# Antibody recognition of a Bacillales transcriptional repressor

This site on a transcriptional repressor from Bacillales mixes two kinds of chemistry. Lysines and arginines lie among leucine, methionine and aromatic side chains, largely on helices and loops. An antibody Fv must cover the nonpolar surface while compensating any charged or polar group that it takes out of water.

Target sequence: MDDHIVSVTQQVKHLGKRLTIQRRAVLLLMLTTRKFYTAKDIYHALKNEMPNITLSTVYTSLRFFVKMGIFKEHVHHDSPNQFECVVTMDEIQLPEVI

Starting Fv: VH: QVQLVQSGAEVQKPGASVKVSCKASGYTFLGEEINWVRQATGQGLEWMGWMFPNNGNTGYAQKFQGRVTLTRNTSISTAYMELTSLRSEDTAVYYCATGIESPEDDYDRLTYWGQGTLVTVSS VL: DIQLTQSPSSLSASVGDSVTITCRASQGSYGLLAWYQQRPGKVPEVLIYADDKLQSGVPSRFSGSGSGTDFTLTISSLQPEDVATYYCQKDDFVTWTFGQGTRLEIK

Here is the predicted structure of the unmutated complex.
């Protein structure tokens, strides 16, 4: 668990970005549950420990990780989209071109 | 200073393809998505898609799905937009654009634009 | 993809007037709305982002408001340099959409 967060944190720093407290919380939740979550599920799971978190912040965090290939979006016809963590350990993202 | 420099104007025939380049400098190329937006003469802005240089992931507007391909060459900090099966309606100026995220400002918006590349499709 | 419809499509006003441009999304989303200005012959520039935040360097006579499906750009005390086409833009998670634009002319 902690090794994956360290790896993602290193990857994010390598891109000149920072893993914010909100992004870290979303990542940790998704790593620990290994479940398919909607944005609302994630918001409700985090809001007690992070009372200032908003659904918009959850969406921007999800977008960040989907864009990076760490999360995957599952589009559903008649229900809210779900998200899962696909832990890449980032050799696929950075050096895998060779 | 952030700069996006695009390749020069293109003239193409219907049915052909075009590939526009966008060379980025002044920021961490791998860390910010490149968006492509086009504008026909006297018309509005039309978003085409995004590409994330770190991993090559893309998202496309439904209208362009199947005809547009967004790629990059990370060694020269360059993004590419290829549009196939060209028609006269594809005559437009094509822009690359990006935003730069910081810890204090992580809101997505297109603050930096290339100069635009005119693509003319005529028989 | 959501659709953004701006109203009016064009308008003409005098220096010093206040004008309002609206942008309506075809459906609600949690994405944030931005407003862009494109002066004749220029590339677009950000005016407003995240629904109501003023981009650095943009005059305070520009303001954004709204939520859900209905958004408004207000320009108070129009200046001659405000001749431009104005676009709203909204993300719907990983896709983006521009409105069709509003052309503003100064009488």
């Amino acid at each position: 668990m902690d090794d994956h967060i360290v790896s993602v944190t290193q990857q994010v720093k390598h891109l000149g970005k920072r893993l914010t407290i909100q992004r870290r919380a979303v990542l940790l939740l998704m790593l620990t549950t290994r479940k398919f979550y909607t944005a609302k599920d994630i918001y409700h799971a985090l809001k007690n420990e992070m009372p200032n978190i908003t659904l918009s912040t959850v969406y921007t965090s999800l977008r960040f990780f989907v864009k990076m290939g760490i999360f995957k979006e599952h589009v559903h016809h008649d229900s809210p989209n779900q998200f899962e963590c696909v832990v890449t350990m980032d050799e696929i993202q950075l050096p895998e071109v060779i | 200073q952030v700069q996006l420099v695009q390749s020069g104007a293109e003239v193409q025939k219907p049915g052909a393809s075009v590939k526009v380049s966008c060379k980025a400098s002044g920021y961490t190329f791998l860390g910010e998505e490149i968006n492509w937006v086009r504008q026909a003469t006297g018309q509005g802005l039309e978003w085409m898609g995004w590409m994330f240089p770190n991993n090559g992931n893309t998202g496309y507007a439904q209208k362009f799905q199947g005809r547009v391909t967004l790629t990059r060459n990370t060694s020269i900090s360059t993004a590419y937009m290829e549009l196939t099966s060209l028609r006269s309606e594809d005559t437009a100026v094509y822009y690359c654009a990006t935003g730069i995220e910081s810890p204090e400002d992580d809101y997505d918006r297109l603050t930096y634009w290339g100069q635009g590349t005119l693509v003319t499709v005529s028989s | 993809d959501i659709q953004l419809t701006q109203s009016p499509s064009s308008l003409s006003a005098s220096v010093g007037d206040s004008v309002t441009i609206t942008c309506r999304a075809s459906q609600g989303s949690y994405g944030l709305l931005a407003w862009y200005q494109q002066r004749p012959g220029k590339v677009p520039e950000v005016l407003i982002y995240a629904d109501d935040k003023l981009q650095s360097g943009v005059p305070s006579r520009f303001s954004g408001s709204g939520s859900g499906t209905d958004f408004t750009l207000t320009i108070s005390s129009l200046q001659p340099e405000d001749v431009a086409t104005y676009y709203c833009q909204k993300d719907d998670f990983v896709t983006w959409t521009f409105g069709q634009g509003t052309r503003l002319e100064i009488k």

HC and LC mark the antibody's heavy and light chains, each numbered sequentially; residues without a chain label belong to the target. Every structure and outcome here comes from computational prediction, and none is measured. Each design modifies the baseline, the best sequence so far, and its replacements are kept only where stated.

## Backbone contacts and the flanks of the site

The first design makes the replacement HC Thr28Arg, where threonine packs against Leu15. The variant is predicted to associate about as readily as the baseline. The arginine hydrogen-bonds to the backbone of His14, and HC Phe52 picks up contact with Leu15, so one modest interaction seems to be traded for another.

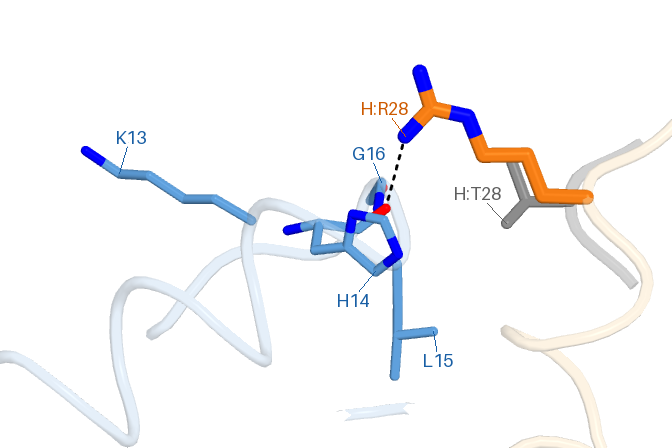
HC Thr28Arg near His14 and Leu15, with the old side chain gray, the new one orange and target residues blue. Throughout, dashed lines are the polar contacts of just the one model drawn; the text follows the consensus of the predictions, so the two can differ.

HC Asn57Phe replaces an amide that hydrogen-bonds to the backbone of Lys67. The prediction is for a worse binder. No reliable pose emerges, but a phenyl ring cannot supply that hydrogen bond, which may account for the loss.

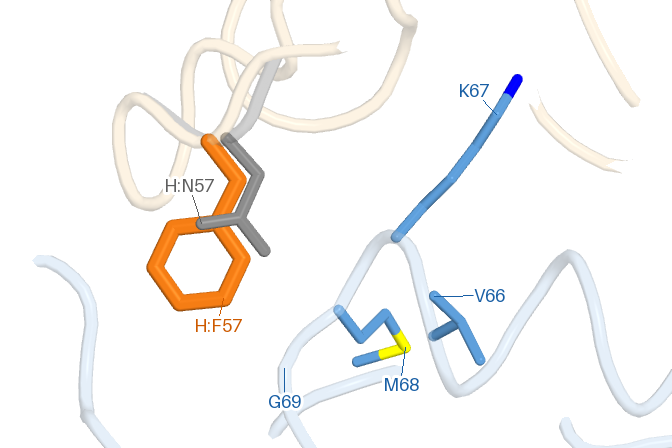
HC Asn57Phe beside Val66, Lys67, Met68 and Gly69.

HC Asn57Tyr/LC Tyr30Arg changes the same asparagine together with a tyrosine that rests on Leu55 and Tyr59. The pair is expected to be highly detrimental to binding. The pose is uncertain and the effects cannot be separated, though losing the amide and bringing a positive charge near Lys40 are both plausible costs.

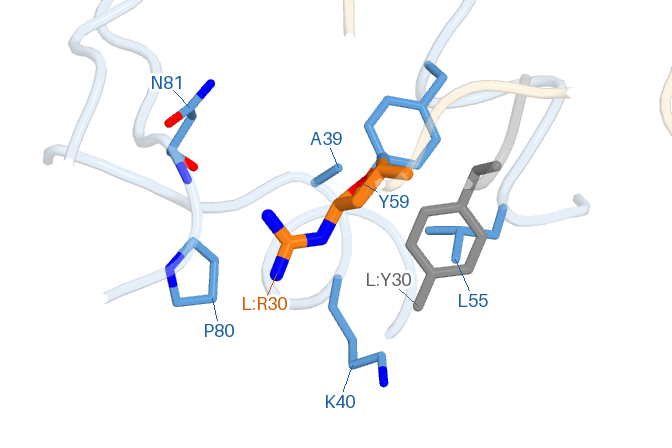
LC Tyr30Arg near Lys40, Leu55 and Tyr59.

HC Asn55Leu/LC Tyr30Glu alters that tyrosine again, along with an asparagine bonded to the backbone of Lys67 and Met68. This variant is predicted to associate far less readily than the baseline. Neither residue can be placed with confidence. Leucine forfeits side-chain hydrogen bonding and glutamate puts charge on a nonpolar patch; either could be responsible.

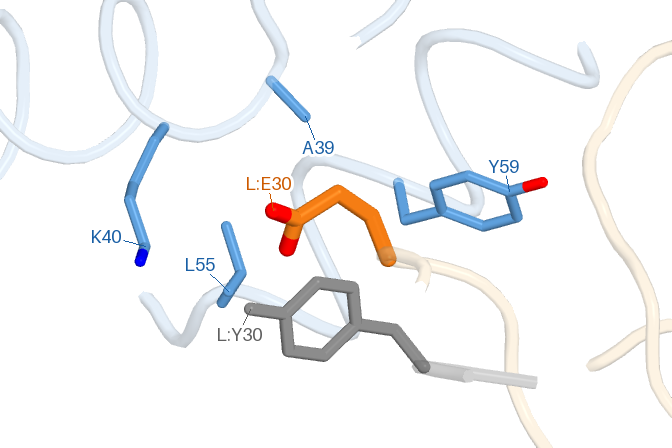
LC Tyr30Glu near Lys40, Leu55 and Tyr59.

HC Asn57Val returns to the amide that meets the Lys67 backbone. The model suggests a much worse binder, again without a dependable pose. Since a small branched residue fails as well as the rings, bulk alone is an unlikely explanation. This position probably needs the asparagine's hydrogen-bonding geometry.

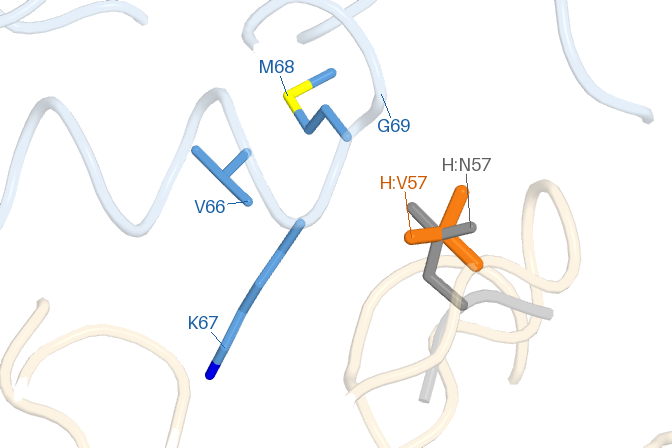
HC Asn57Val beside Val66, Lys67, Met68 and Gly69.

## The Leu55 and Tyr59 patch

LC Tyr30Phe removes the hydroxyl from the ring lying against Leu55 and Tyr59. The replacement is predicted to be roughly neutral for binding. Phenylalanine keeps both contacts, suggesting that the hydroxyl adds little.

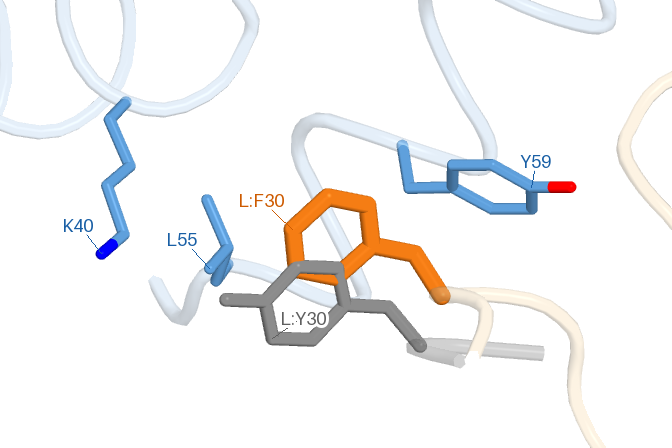
LC Tyr30Phe with Lys40, Leu55 and Tyr59.

HC Leu30Ile/LC Tyr30Leu changes the same ring and a leucine that only grazes Leu15. The variant is computed to associate about as readily as the baseline. The isoleucine settles against Leu15, while the new leucine still covers Leu55 and Tyr59. That patch seems to accept aliphatic as well as aromatic partners, although opposing effects could cancel in this pair.

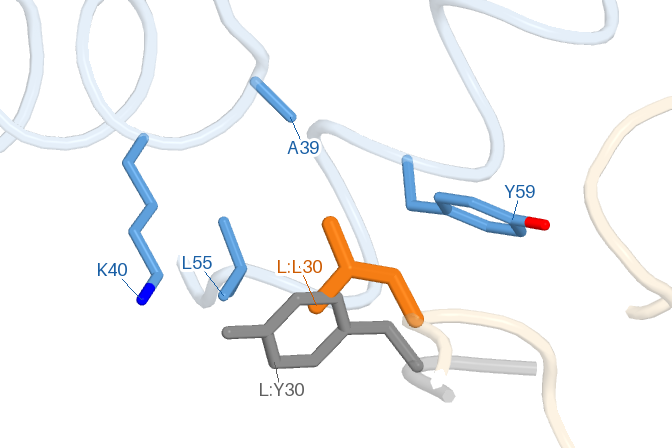
LC Tyr30Leu with Ala39, Lys40, Leu55 and Tyr59.

## Arg23, Leu15 and the CDR-L3 surface

HC Asp106Thr removes a carboxylate that forms a salt bridge with Arg23. The prediction is for a better binder, and this design becomes the baseline. Threonine packs against Arg23, and HC Phe52 gains contact with Leu15. Because HC Glu101 already pairs with this arginine, a second acid may not repay the cost of shedding its water.

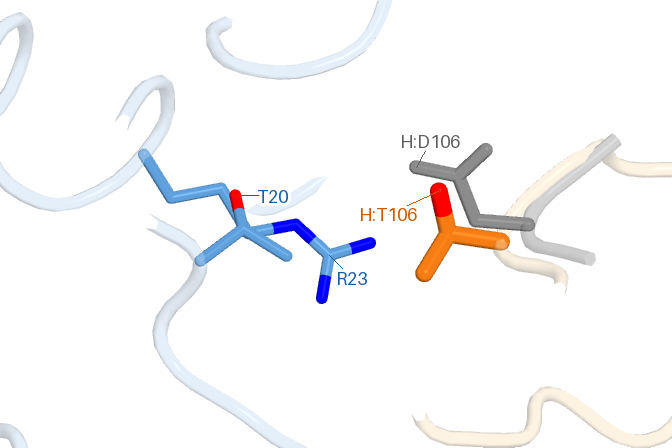
HC Asp106Thr beside Thr20 and Arg23.

HC Thr28Asn/LC Gly31Ser replaces the threonine on Leu15 and a glycine in marginal contact with Tyr59. The pair is expected to be about neutral for binding. Asparagine hydrogen-bonds to the Leu15 backbone, serine packs on Tyr59, and LC Asp91 comes against Arg63. Added contacts at the rim evidently need not improve a design.

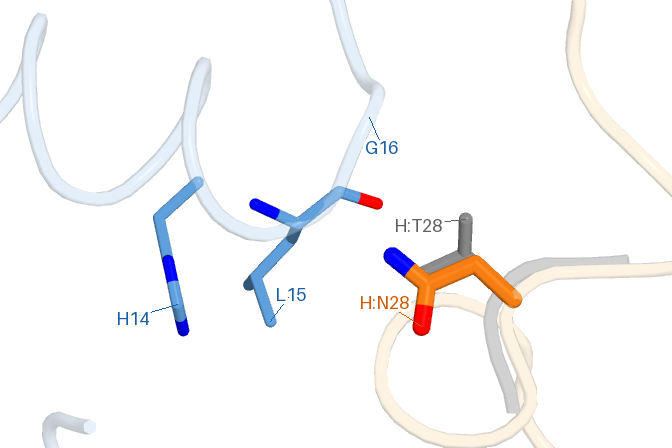
HC Thr28Asn near His14, Leu15 and Gly16.

HC Asn54Tyr/LC Phe93Ile changes an asparagine lying on Leu15 and a phenylalanine that touches Tyr59, Leu62, Arg63, Val66, Glu73 and Phe83, with a backbone hydrogen bond to Arg63. The variant is predicted to associate more readily than the baseline, and both replacements are carried forward.

The tyrosine spans Leu15 and Pro95 and bonds to the backbone of Gln93. The isoleucine keeps the old packing partners except Leu62, and its backbone hydrogen bond goes to Tyr59; HC Glu33 loses its packing against Lys67. Wider coverage by the ring or a better fit for the smaller side chain could explain the gain, but neither is tested alone.

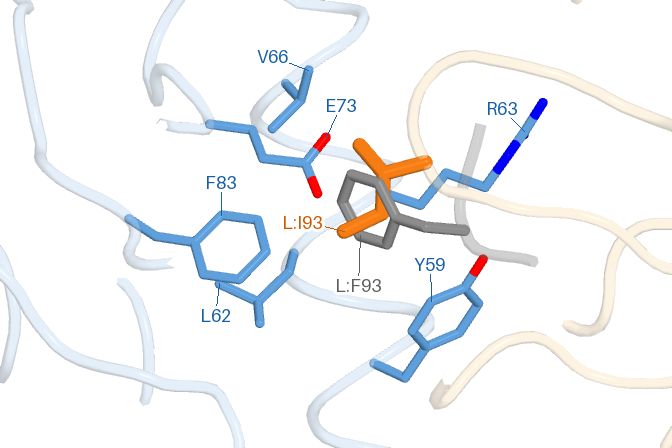
LC Phe93Ile among Tyr59, Leu62, Arg63, Val66, Glu73 and Phe83.

HC Leu30Ile now appears by itself, replacing a leucine that brushes His14 and Leu15. The model indicates a better binder, which becomes the baseline. Isoleucine packs on Leu15, its branch nearer the backbone apparently fitting that surface more closely. The earlier neutral result may reflect the accompanying LC Tyr30Leu or the different background.

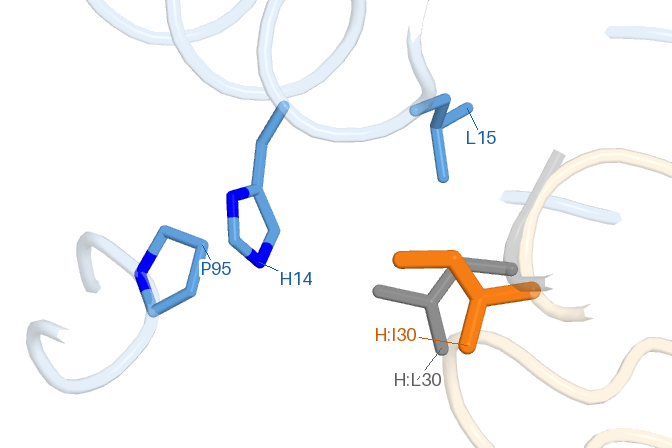
HC Leu30Ile near His14, Leu15 and Pro95.

## Around Lys17, Arg63 and Lys67

HC Glu101Asn replaces an acid that lies against Lys17 and forms salt bridges with both Lys17 and Arg23. It is predicted to be strongly detrimental to binding. The shorter, neutral asparagine makes no stable target contact, and packing is also lost between HC Tyr54 and Met68 and between HC Asp108 and Arg63. With HC Asp106 already gone, the change probably leaves Arg23 without a countercharge.

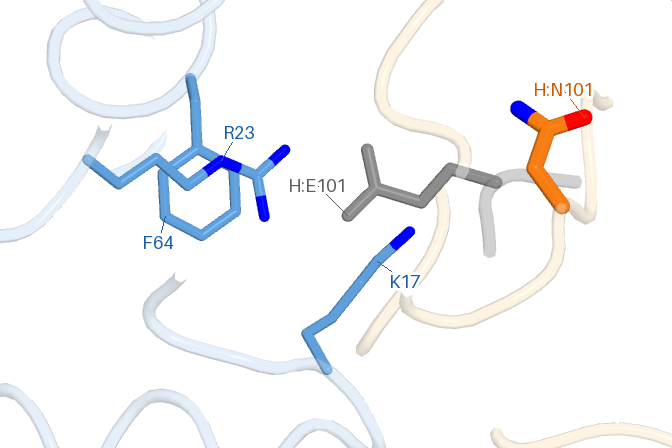
HC Glu101Asn near Lys17, Arg23 and Phe64.

LC Trp96Asp exchanges an indole packed on Arg63 for a carboxylate. The variant is expected to associate less readily than the baseline. Aspartate does form a salt bridge with Arg63, LC Asp91 and LC Asp92 gain contacts there, and HC Glu33 again packs on Lys67. However, HC Tyr54 and HC Asp108 lose the same packing as in the previous design. Arg63 already has acidic partners and may profit more from a broad ring, which can offer cation–π attraction.

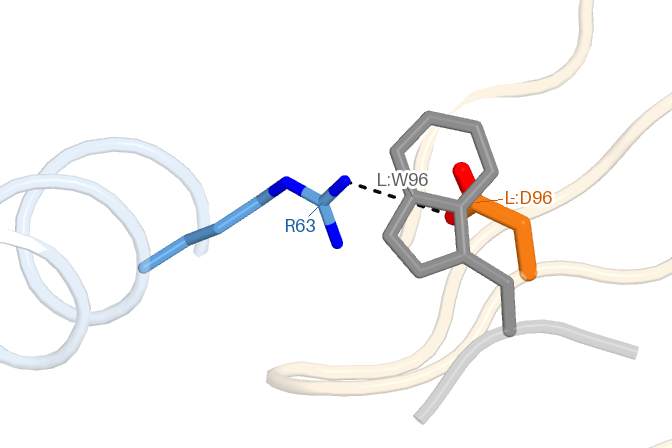
LC Trp96Asp beside Arg63.

LC Trp96Met puts a flexible nonpolar chain in place of that ring on Arg63. The prediction is for a worse binder. Methionine holds no consistent contact with the target. LC Asp91 and LC Asp92 again engage Arg63, but the HC Tyr54 and HC Asp108 losses recur, and HC Tyr107 leaves Thr60. As neither charge nor hydrophobicity alone suffices, the indole's size and flat face probably matter.

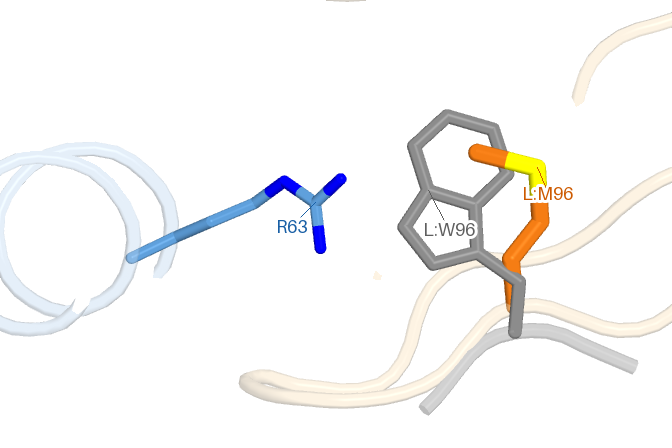
LC Trp96Met beside Arg63.

HC Phe52Tyr adds a hydroxyl to a ring packed against Leu15, Lys67 and Met68. The replacement is computed to be detrimental to binding. Tyrosine retains Lys67 and Met68 but loses Leu15. HC Asp108 gains a salt bridge to Lys67, while it and HC Tyr54 once more give up their packing on Arg63 and Met68, respectively. The hydroxyl may be hard to accommodate in this largely nonpolar space.

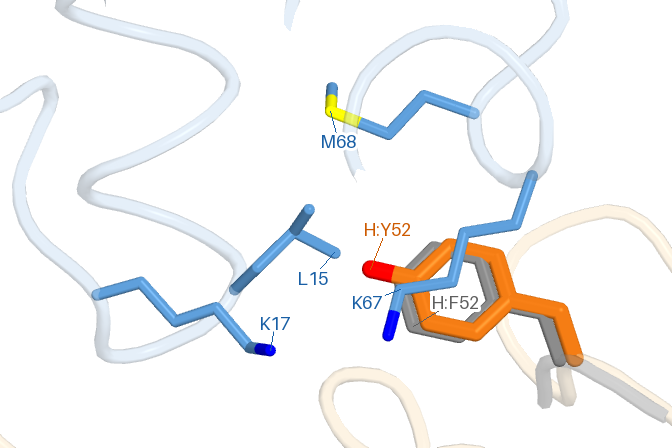
HC Phe52Tyr among Leu15, Lys17, Lys67 and Met68.

## The interface as a whole

The best design carries HC Leu30Ile/Asn54Tyr/Asp106Thr and LC Phe93Ile. It is predicted to bind far better than the starting Fv, and its interface is modelled with confidence. In this model HC Tyr54 packs on His14, Leu15 and Met68 and hydrogen-bonds to Gln11, so its exact partners vary between predictions.

Final Fv: VH: QVQLVQSGAEVQKPGASVKVSCKASGYTFIGEEINWVRQATGQGLEWMGWMFPYNGNTGYAQKFQGRVTLTRNTSISTAYMELTSLRSEDTAVYYCATGIESPEDTYDRLTYWGQGTLVTVSS VL: DIQLTQSPSSLSASVGDSVTITCRASQGSYGLLAWYQQRPGKVPEVLIYADDKLQSGVPSRFSGSGSGTDFTLTISSLQPEDVATYYCQKDDIVTWTFGQGTRLEIK

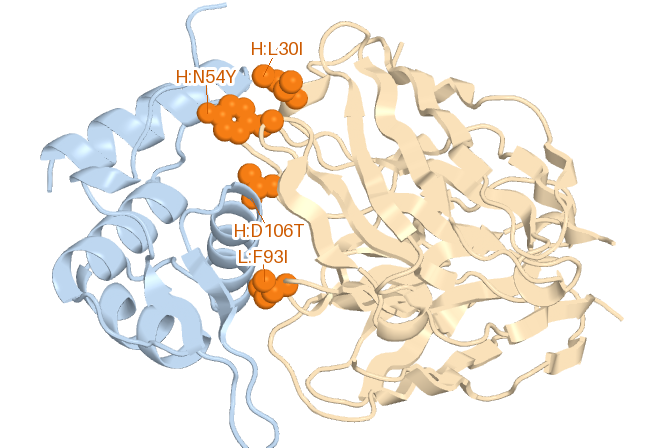
The final complex, with the target pale blue, the antibody pale orange and side chains that differ from the start as orange spheres.

The predictions favor charge placed selectively. HC Glu101 should reach both Lys17 and Arg23, with a small neutral residue at HC position 106. HC Glu32 pairs with Lys17, HC Glu33 with Arg63 and Lys67, and HC Asp108 and LC Asp91 with Arg63, though none of these is varied. Arg63 also appears to need the ring of LC Trp96.

Around Leu15 and Met68, the models favor close packing by HC Ile30 and HC Phe52, with HC Tyr54 and LC Ile93 supported only as a pair. Phenylalanine or leucine appears tolerable at LC position 30, and HC position 28 is permissive. The target backbone at Lys67 and Met68 seems to want small amides, with firmer evidence for HC Asn57 than for HC Asn55.

The predictions argue against removing those amides, neutralizing HC Glu101, adding a hydroxyl at HC position 52, or trading the tryptophan on Arg63 for an acid or a flexible chain. Charge at LC position 30 is also suspect, although it is tested only in combination.